Design review of a minibinder against a bacterial OsmC-like protein

Target, OsmC-like protein: MIDTAGVHVHPAHGTVIACETGKSRFALEILAGRHRLSADEPREAGGEDSGASPYELLAAALASCTVMTLRLYAERQNWAIGRISVAVRHERIHARDCADCAAGEARIDRFERRIAIEGELSEDQRQRLLEIAERCPVHRTLTGRVRIDTRLVGG

Starting binder: MRKHYGIEDYERFKRLDRRLRRAIARLAPLFPSVFARFLAQDLAEDAARLLASGDMSDDVLRDVEDILDMIESAVEIMERGLRRMRRRARQ

In silico complex, binder last:
Amino acid sequence: MIDTAGVHVHPAHGTVIACETGKSRFALEILAGRHRLSADEPREAGGEDSGASPYELLAAALASCTVMTLRLYAERQNWAIGRISVAVRHERIHARDCADCAAGEARIDRFERRIAIEGELSEDQRQRLLEIAERCPVHRTLTGRVRIDTRLVGG
Amino acid sequence: MRKHYGIEDYERFKRLDRRLRRAIARLAPLFPSVFARFLAQDLAEDAARLLASGDMSDDVLRDVEDILDMIESAVEIMERGLRRMRRRARQ
């Protein structure tokens, strides 16, 4: 058993930690398991551009989950497809600018996902991969109900 | 709207239902909080919903077959990972 220090995190929980570095207004170091990432904001937003922004990290989660889901499906089908690359861009739009959105004026988070796959694909394969992309767990989380529980812990 | 299903459709449905039940049983003892586990859980819910709908058309049952293939692949990946962890723990 490893005693917690500072943030009361147990090693077995898979907790992601983001800590200020103190180097600039928004600069962070992120620990995701044993992996280290940098986060910041772009300079035009008051940061120093030393790492990915919060919504870029969210887009990265969707992009990586999509790649993993598509690869697993293609391998199970014995499809010999090449490299899978997924680009995700986030934007916030008004619901009135979204034909499929609910009535009324509200802000909607839109993730545009572009999937590129090296190699020859039939039209049937293309359509199926688009359908399978929607089954990645991060996609399901972003389009479903989410609960966030927050507490301030003692020092 | 098509409502007539024959013996072959019903037998295919029953085979897929049994495959799903076996896949869920294999998934149950596996550890949480990994990509493969969440994928398999979500897919199992999708397959259960499709089978419960009563739609035995070829398009729907083919979708269920593809989903089951993915669940089984994800379960195999996790089972191999667990066996590797057990071997390391004995050393």
């Amino acid at each position: 058993m490893i005693d917690t220090a500072g943030v009361h995190v147990h090693p077995a929980h898979g907790t992601v930690i983001a800590c200020e570095t103190g180097k600039s207004r928004f600069a962070l170091e992120i620990l995701a398991g044993r992996h280290r990432l940098s986060a910041d904001e772009p300079r035009e937003a008051g940061g120093e551009d030393s790492g990915a922004s919060p919504y870029e990290l969210l887009a990265a989660a969707l992009a990586s989950c999509t790649v993993m889901t598509l690869r697993l499906y293609a391998e199970r089908q014995n499809w010999a497809i090449g490299r899978i690359s997924v680009a995700v861009r986030h934007e916030r739009i008004h619901a009135r600018d979204c034909a499929d959105c609910a009535a009324g004026e509200a802000r909607i988070d839109r993730f545009e996902r572009r999937i590129a796959i090296e190699g020859e694909l039939s039209e049937d394969q293309r359509q199926r991969l688009l359908e399978i992309a929607e089954r990645c767990p991060v996609h399901r989380t972003l389009t479903g109900r989410v609960r966030i529980d927050t507490r301030l812990v003692g020092g | 709207m098509r409502k007539h299903y024959g013996i072959e459709d019903y037998e295919r449905f029953k085979r897929l239902d049994r495959r799903l039940r076996r896949a869920i049983a294999r998934l149950a003892p596996l550890f949480p909080s990994v990509f493969a586990r969440f994928l398999a859980q979500d897919l199992a819910e999708d397959a259960a919903r499709l089978l419960a709908s009563g739609d035995m058309s070829d398009d729907v049952l083919r979708d269920v077959e593809d989903i089951l293939d993915m669940i089984e692949s994800a379960v195999e990946i996790m089972e191999r990972g667990l066996r590797r962890m057990r071997r390391r723990a004995r050393q």

All structures and binding outcomes here were predicted from models of the interface, and none was measured.

Variant 1. Versus the starting binder, the first reference, a variant with Glu11Arg, Asp42Asn, Arg49Lys and Met56Gln was predicted to bind about equally well. Binder positions 11 and 56 made no lasting target contact. Asn42 settled against target Arg140, and Lys49 avoided the like-charge approach that Arg49 had made to it. Binder Asp46 lost its salt bridge to target Arg135, perhaps offsetting those changes. The reference stayed.

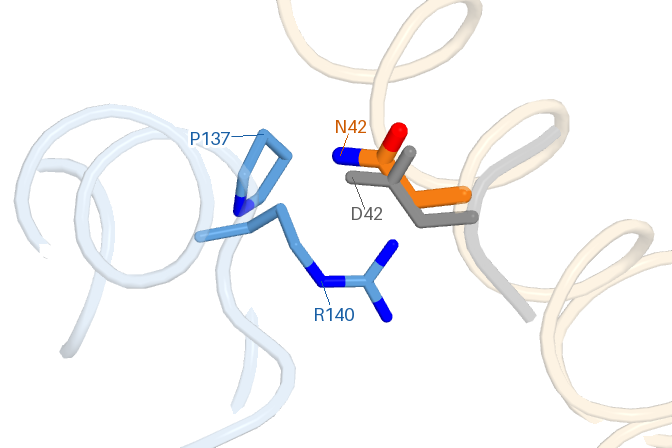
Asp42Asn near target Pro137 and Arg140, with the old side chain gray, the new one orange and target residues blue. These views use one predicted model apiece and draw its polar contacts as dashes; the text follows the consensus of the predictions, so the two can differ.

Variant 2. Carrying Phe35Ala, Leu39Glu and Glu72Met, the binder was predicted to attach less firmly, and the mutations were dropped. No reliable pose emerged. In the reference, Phe35 on helix 2 covered target Cys65, Met68, Thr69 and Pro137, Leu39 touched Pro137, and Glu72 paired with target Arg76. Removing a ring and placing a charge beside that largely nonpolar patch probably spoiled the packing.

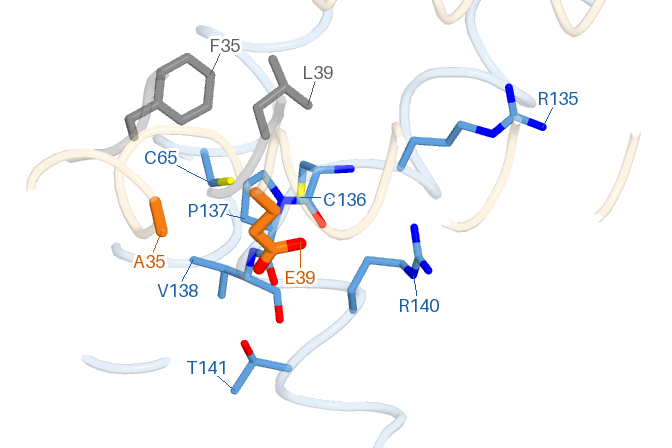
Leu39Glu and Phe35Ala laid onto the reference pose, near target Cys65, Arg135, Pro137 and Arg140.

Variant 3. With Phe35Leu, Leu39Val, Leu43Asn and Glu72Gln, the complex was expected to form less readily, so the reference stood. The pose was again uncertain. Binder positions 35 and 39 stayed hydrophobic but shrank, suggesting that size mattered too. However, the variant also replaced Leu43, which had rested on target Arg135, and neutralized Glu72.

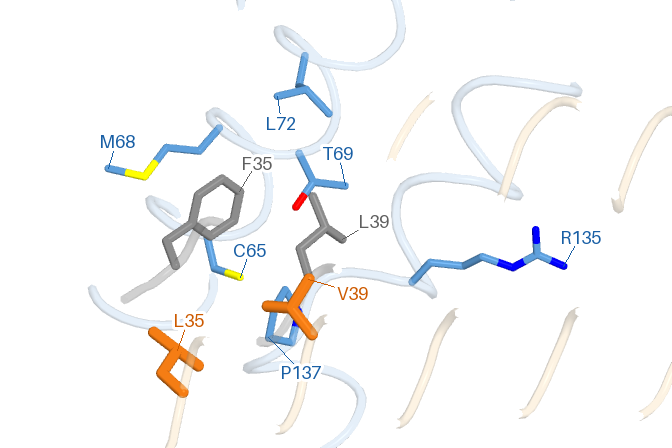
Phe35Leu and Leu39Val laid onto the reference pose, near target Met68, Thr69, Leu72 and Pro137.

Variant 4. Against the reference, Asp63Arg, Asp66Glu, Ser73Asp and Ile77Tyr on helix 3 were predicted to give a poorer binder, and were discarded. The model could not place it confidently. Binder Asp63 had paired with target Arg128 and Arg135, so arginine there probably brought repulsion. Lengthening Asp66 may have upset its bonds to target Tyr73 and Arg128, while the other mutations put charge and bulk near target Leu72.

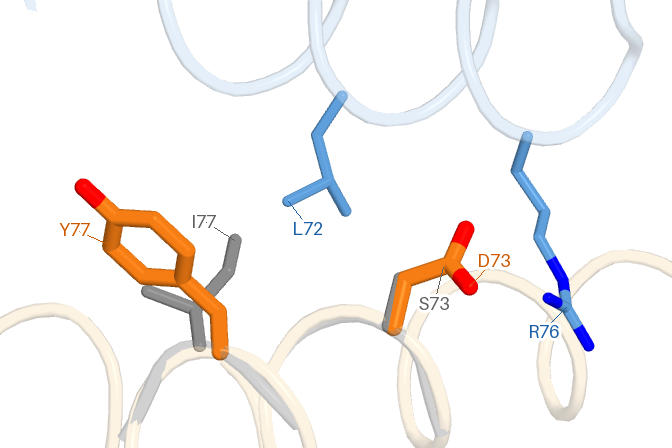
Ile77Tyr and Ser73Asp laid onto the reference pose, near target Leu72 and Arg76.

Variant 5. A variant with Asp69Gly, Glu72Arg and Arg86Lys was predicted to bind far better and became the reference. Binder Asp69 and Glu72 had both formed salt bridges with target Arg76, yet Gly69 only grazed it, and Arg72, like position 86, had no stable contact. Elsewhere, binder Pro32 reached target His13, Arg62 paired with target Asp124, and like-charge approaches by binder Arg19 and Arg49 vanished while one by Arg12 appeared. Glycine may have let helix 3 seat better, but no mutation was tested alone.

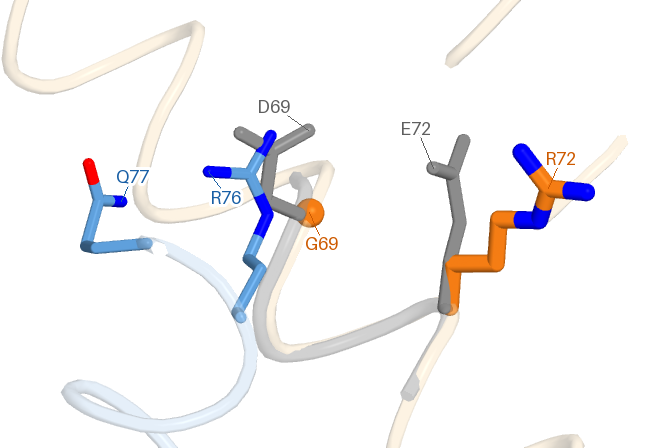
Asp69Gly and Glu72Arg near target Arg76 and Gln77.

Variant 6. Carrying Asp46Phe, Gly69Pro and Ser73Asn, the binder was expected to attach far less firmly, and the reference was kept. No dependable pose was found. Phenylalanine could not replace the salt bridges from binder Asp46 to target Arg135 and Arg140, and proline probably distorted helix 3. Asn73 also enlarged a side chain that had fitted against target Leu72.

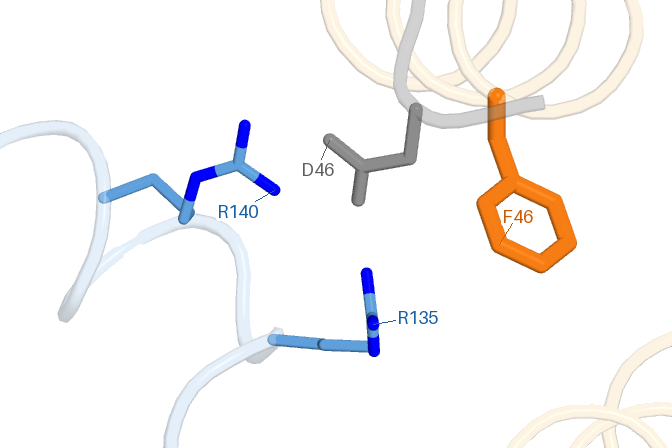
Asp46Phe laid onto the reference pose, near target Arg135 and Arg140.

Variant 7. With Phe35Ser, Asp42Phe, Ile67Trp and Gly69Tyr, the complex was predicted to form far less readily, and the set was dropped. Its geometry was unresolved. Serine removed the binder's ring from the patch around target Met68, while bulky rings arrived at positions facing target Arg140, Arg135 and Arg76. Both lost packing and crowding were plausible causes.

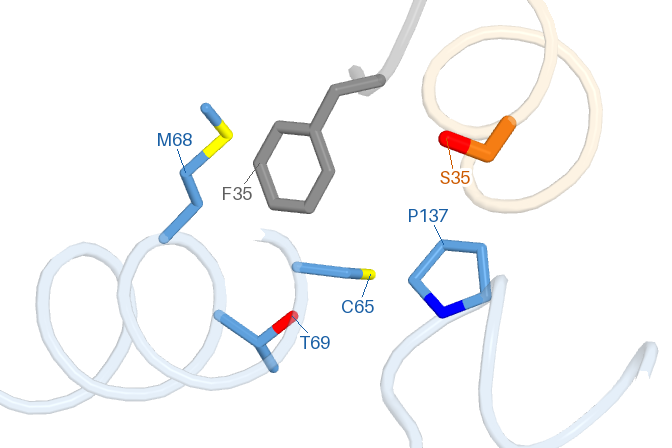
Phe35Ser laid onto the reference pose, near target Cys65, Met68, Thr69 and Pro137.

Variant 8. His4Lys, Val34Ser, Phe38Asn and Met56Gln were predicted to yield a better binder, which became the reference. Only position 38 contacted the target, and asparagine lay against target Pro137 as phenylalanine had. Binder Arg12 no longer approached target Arg76, but Arg62 lost its salt bridge to target Asp124. The contacts did not clearly explain the gain.

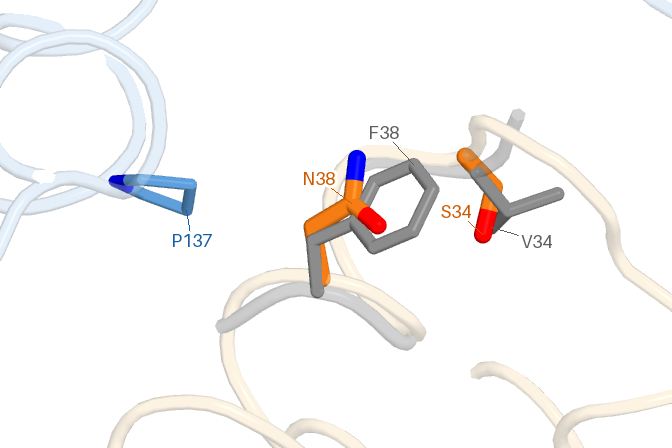
Phe38Asn and Val34Ser, with target Pro137.

Variant 9. Versus the reference, Ile67Phe alone was predicted to bind better and was carried forward. Both side chains rested on target Arg135 from helix 3. A flat ring can cover more of an arginine and attract its positive charge, which may explain this improvement.

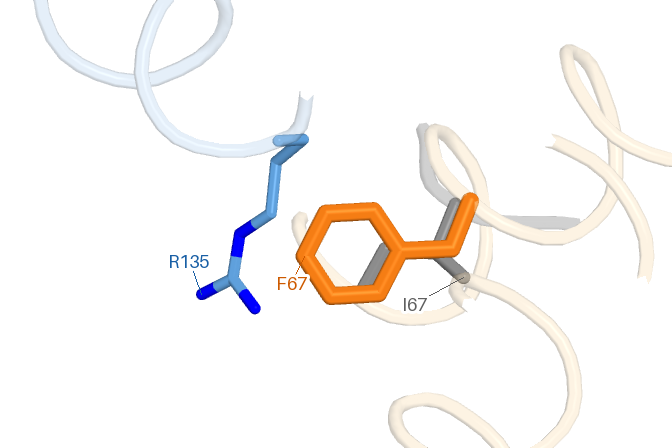
Ile67Phe beside target Arg135.

Variant 10. Carrying Pro32Tyr, Asn38Leu, Arg62Pro and Ser73Gln, the binder was predicted to attach far less firmly, so none was kept. Tyr32 lay against target His13, Leu38 retained target Pro137, and Pro62 and Gln73 made hydrogen bonds with target Arg128 and Leu72, respectively. However, binder Leu39 lost its contact with target Leu72, and Glu45 its salt bridge to target Arg140. Proline in helix 3 or the longer Gln73 may have disturbed the fit.

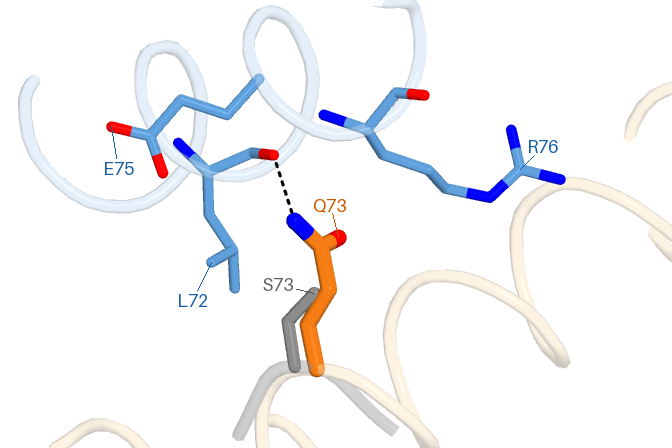
Ser73Gln near target Leu72, Glu75 and Arg76.

Variant 11. With Asp42Asn, Arg49Glu, Phe67Leu and Arg72Glu, the complex was expected to form far less readily, and the reference held. The polar changes looked helpful: Asn42 gained a backbone hydrogen bond with target Arg140, Glu49 ended a like-charge approach to target Arg135, and Glu72 regained target Arg76. But Leu67, though still on Arg135, lacked the ring favored in variant 9, a likely cost. Binder Leu39 also left target Leu72, and binder Arg19 again neared Arg76.

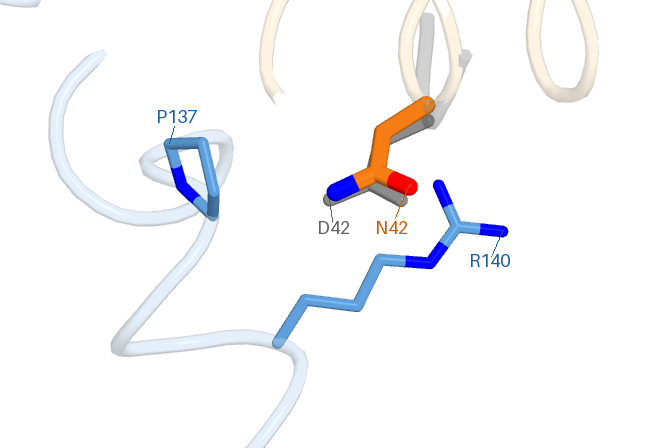
Asp42Asn near target Pro137 and Arg140.

Variant 12. Asn38Met was predicted to leave binding essentially unchanged and was not adopted. Methionine met target Pro137 just as asparagine had, suggesting that this binder position gained little from a more hydrophobic side chain.

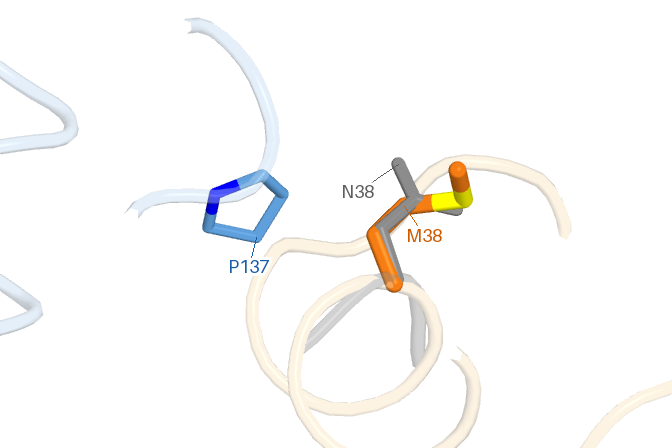
Asn38Met beside target Pro137.

Variant 13. Versus the reference, Arg49Gln was predicted to bind about equally well, so Arg49 stayed. Glutamine removed the like-charge approach to target Arg135 and made no lasting contact of its own. That repulsion apparently cost little.

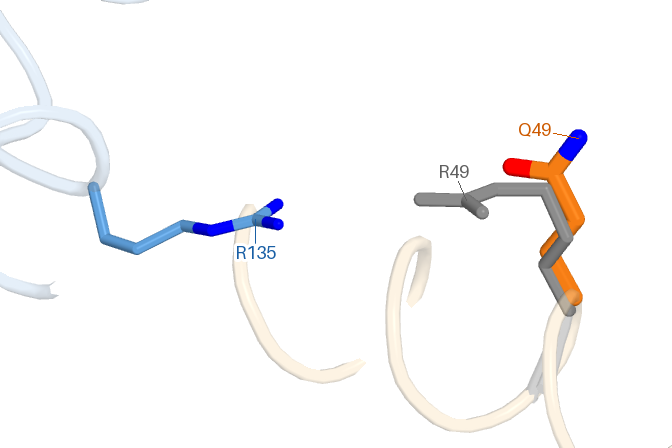
Arg49Gln near target Arg135.

Variant 14. Carrying Phe35Glu, Leu39Ile, Asp46Gln and Glu76Asn, the binder was expected to attach far less firmly, and the set was discarded. No trustworthy pose emerged. Glu35 put a charge where the ring had packed, and Gln46 removed the charge that had paired with target Arg135 and Arg140. These seemed likelier causes than the conservative Ile39 or the change at binder position 76, which had lacked stable contacts.

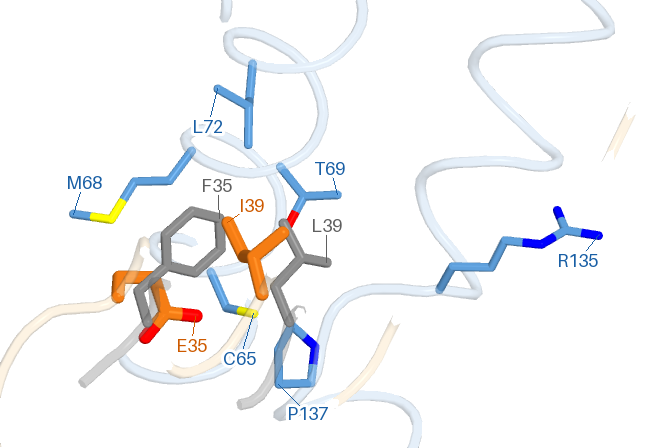
Phe35Glu and Leu39Ile laid onto the reference pose, near target Met68, Thr69, Leu72 and Pro137.

Variant 15. With Phe35Tyr, Asn38Thr, Asp42Glu and Ser73Gln, the complex was predicted to form less readily, leaving the reference in place. Tyr35 kept the ring's contacts and added hydrogen bonds to target Thr69, Thr38 stayed on target Pro137, and Glu42 paired with target Arg140. As in variant 10, Gln73 bonded to the backbone of target Leu72 while binder Leu39 lost that residue, and here binder Met70 lost it too. Glutamine may have displaced useful nonpolar packing.

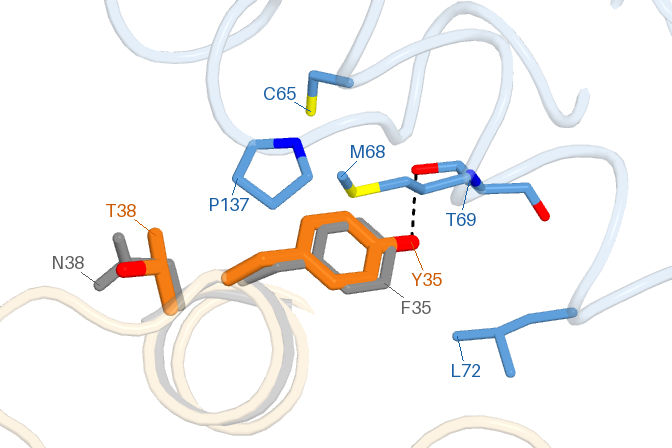
Phe35Tyr and Asn38Thr near target Met68, Thr69, Leu72 and Pro137.

Variant 16. Leu39Asn, Arg62Lys, Ser73Asn and Glu76Val were predicted to make a far poorer binder and were dropped. The pose shifted. Asn39 and Asn73 both lost target Leu72, Lys62 only brushed target Tyr73 and Arg128, and Val76 made no stable contact. Binder Leu43, Glu45 and Met70 lost target Arg135, Arg140 and Ile132, respectively. New contacts by binder Phe31, Phe35 and Met70 apparently could not compensate.

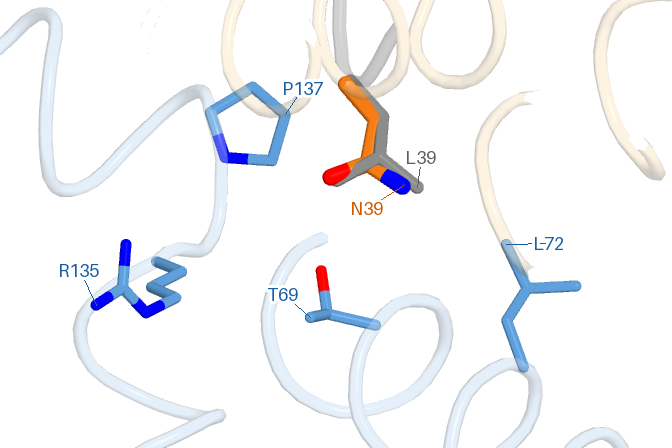
Leu39Asn near target Thr69, Leu72, Arg135 and Pro137.

Variant 17. A variant with Met1Ala, Phe35Tyr, Leu39Ile and Arg72Ala was predicted to bind better and became the reference. Tyr35 again added hydrogen bonds to target Thr69, this time with Ile39 preserving contact with target Leu72 and Pro137. Ala72 removed a positive charge near target Arg76, Ala1 gave up a faint touch on target Asp124, and binder Asp42 gained a backbone hydrogen bond with target Arg140. Keeping the packing while adding bonds plausibly helped, though no single mutation could be credited.

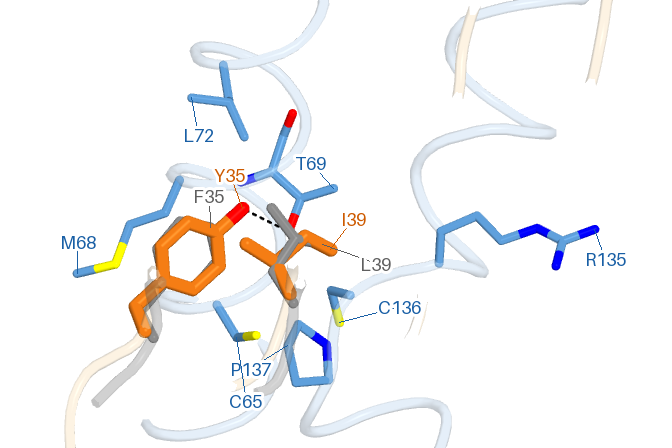
Phe35Tyr and Leu39Ile near target Cys65, Met68, Thr69, Leu72 and Pro137.

Variant 17 was the best design overall, with a confidently modelled interface and predicted binding far better than the start. It combined the mutations of variants 5, 8, 9 and 17.

Final binder: ARKKYGIEDYERFKRLDRRLRRAIARLAPLFPSSYARNIAQDLAEDAARLLASGDQSDDVLRDVEDFLGMIASAVEIMERGLRRMKRRARQ

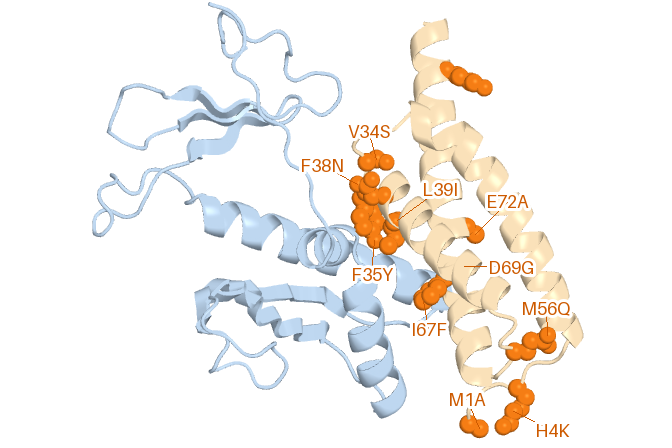
The final complex, with the target pale blue, the binder pale orange and side chains that differ from the start as orange spheres.

The predictions favored a nonpolar core supplied by binder helices 2 and 3. Position 35 suited phenylalanine or tyrosine over target Cys65, Met68, Thr69 and Pro137, and position 39 suited leucine or isoleucine against target Leu72 and Pro137. Binder Met70 covered target Leu72, Tyr73 and Ile132, with a small Ser73 alongside. Target Arg135 took Leu43 and Phe67, the latter being the only gain traced to a single mutation.

Around that core, the favored designs kept acids facing the target's arginines: Glu45 at Arg140, Asp46 at Arg135 and Arg140, and Asp63 and Asp66 at Arg128. Target Arg76 was the exception, where binder Gly69 and Ala72 served without salt bridges. Binder positions 38 and 49 tolerated some change.

On evidence from combined mutations, the predictions argued against nonaromatic residues at binder position 35, polar ones at 39, larger ones at 69 or 73, proline within helix 3, and losing the acids at 46 or 63. Extra hydrogen bonds and salt bridges did not rescue variants that lost packing on target Leu72.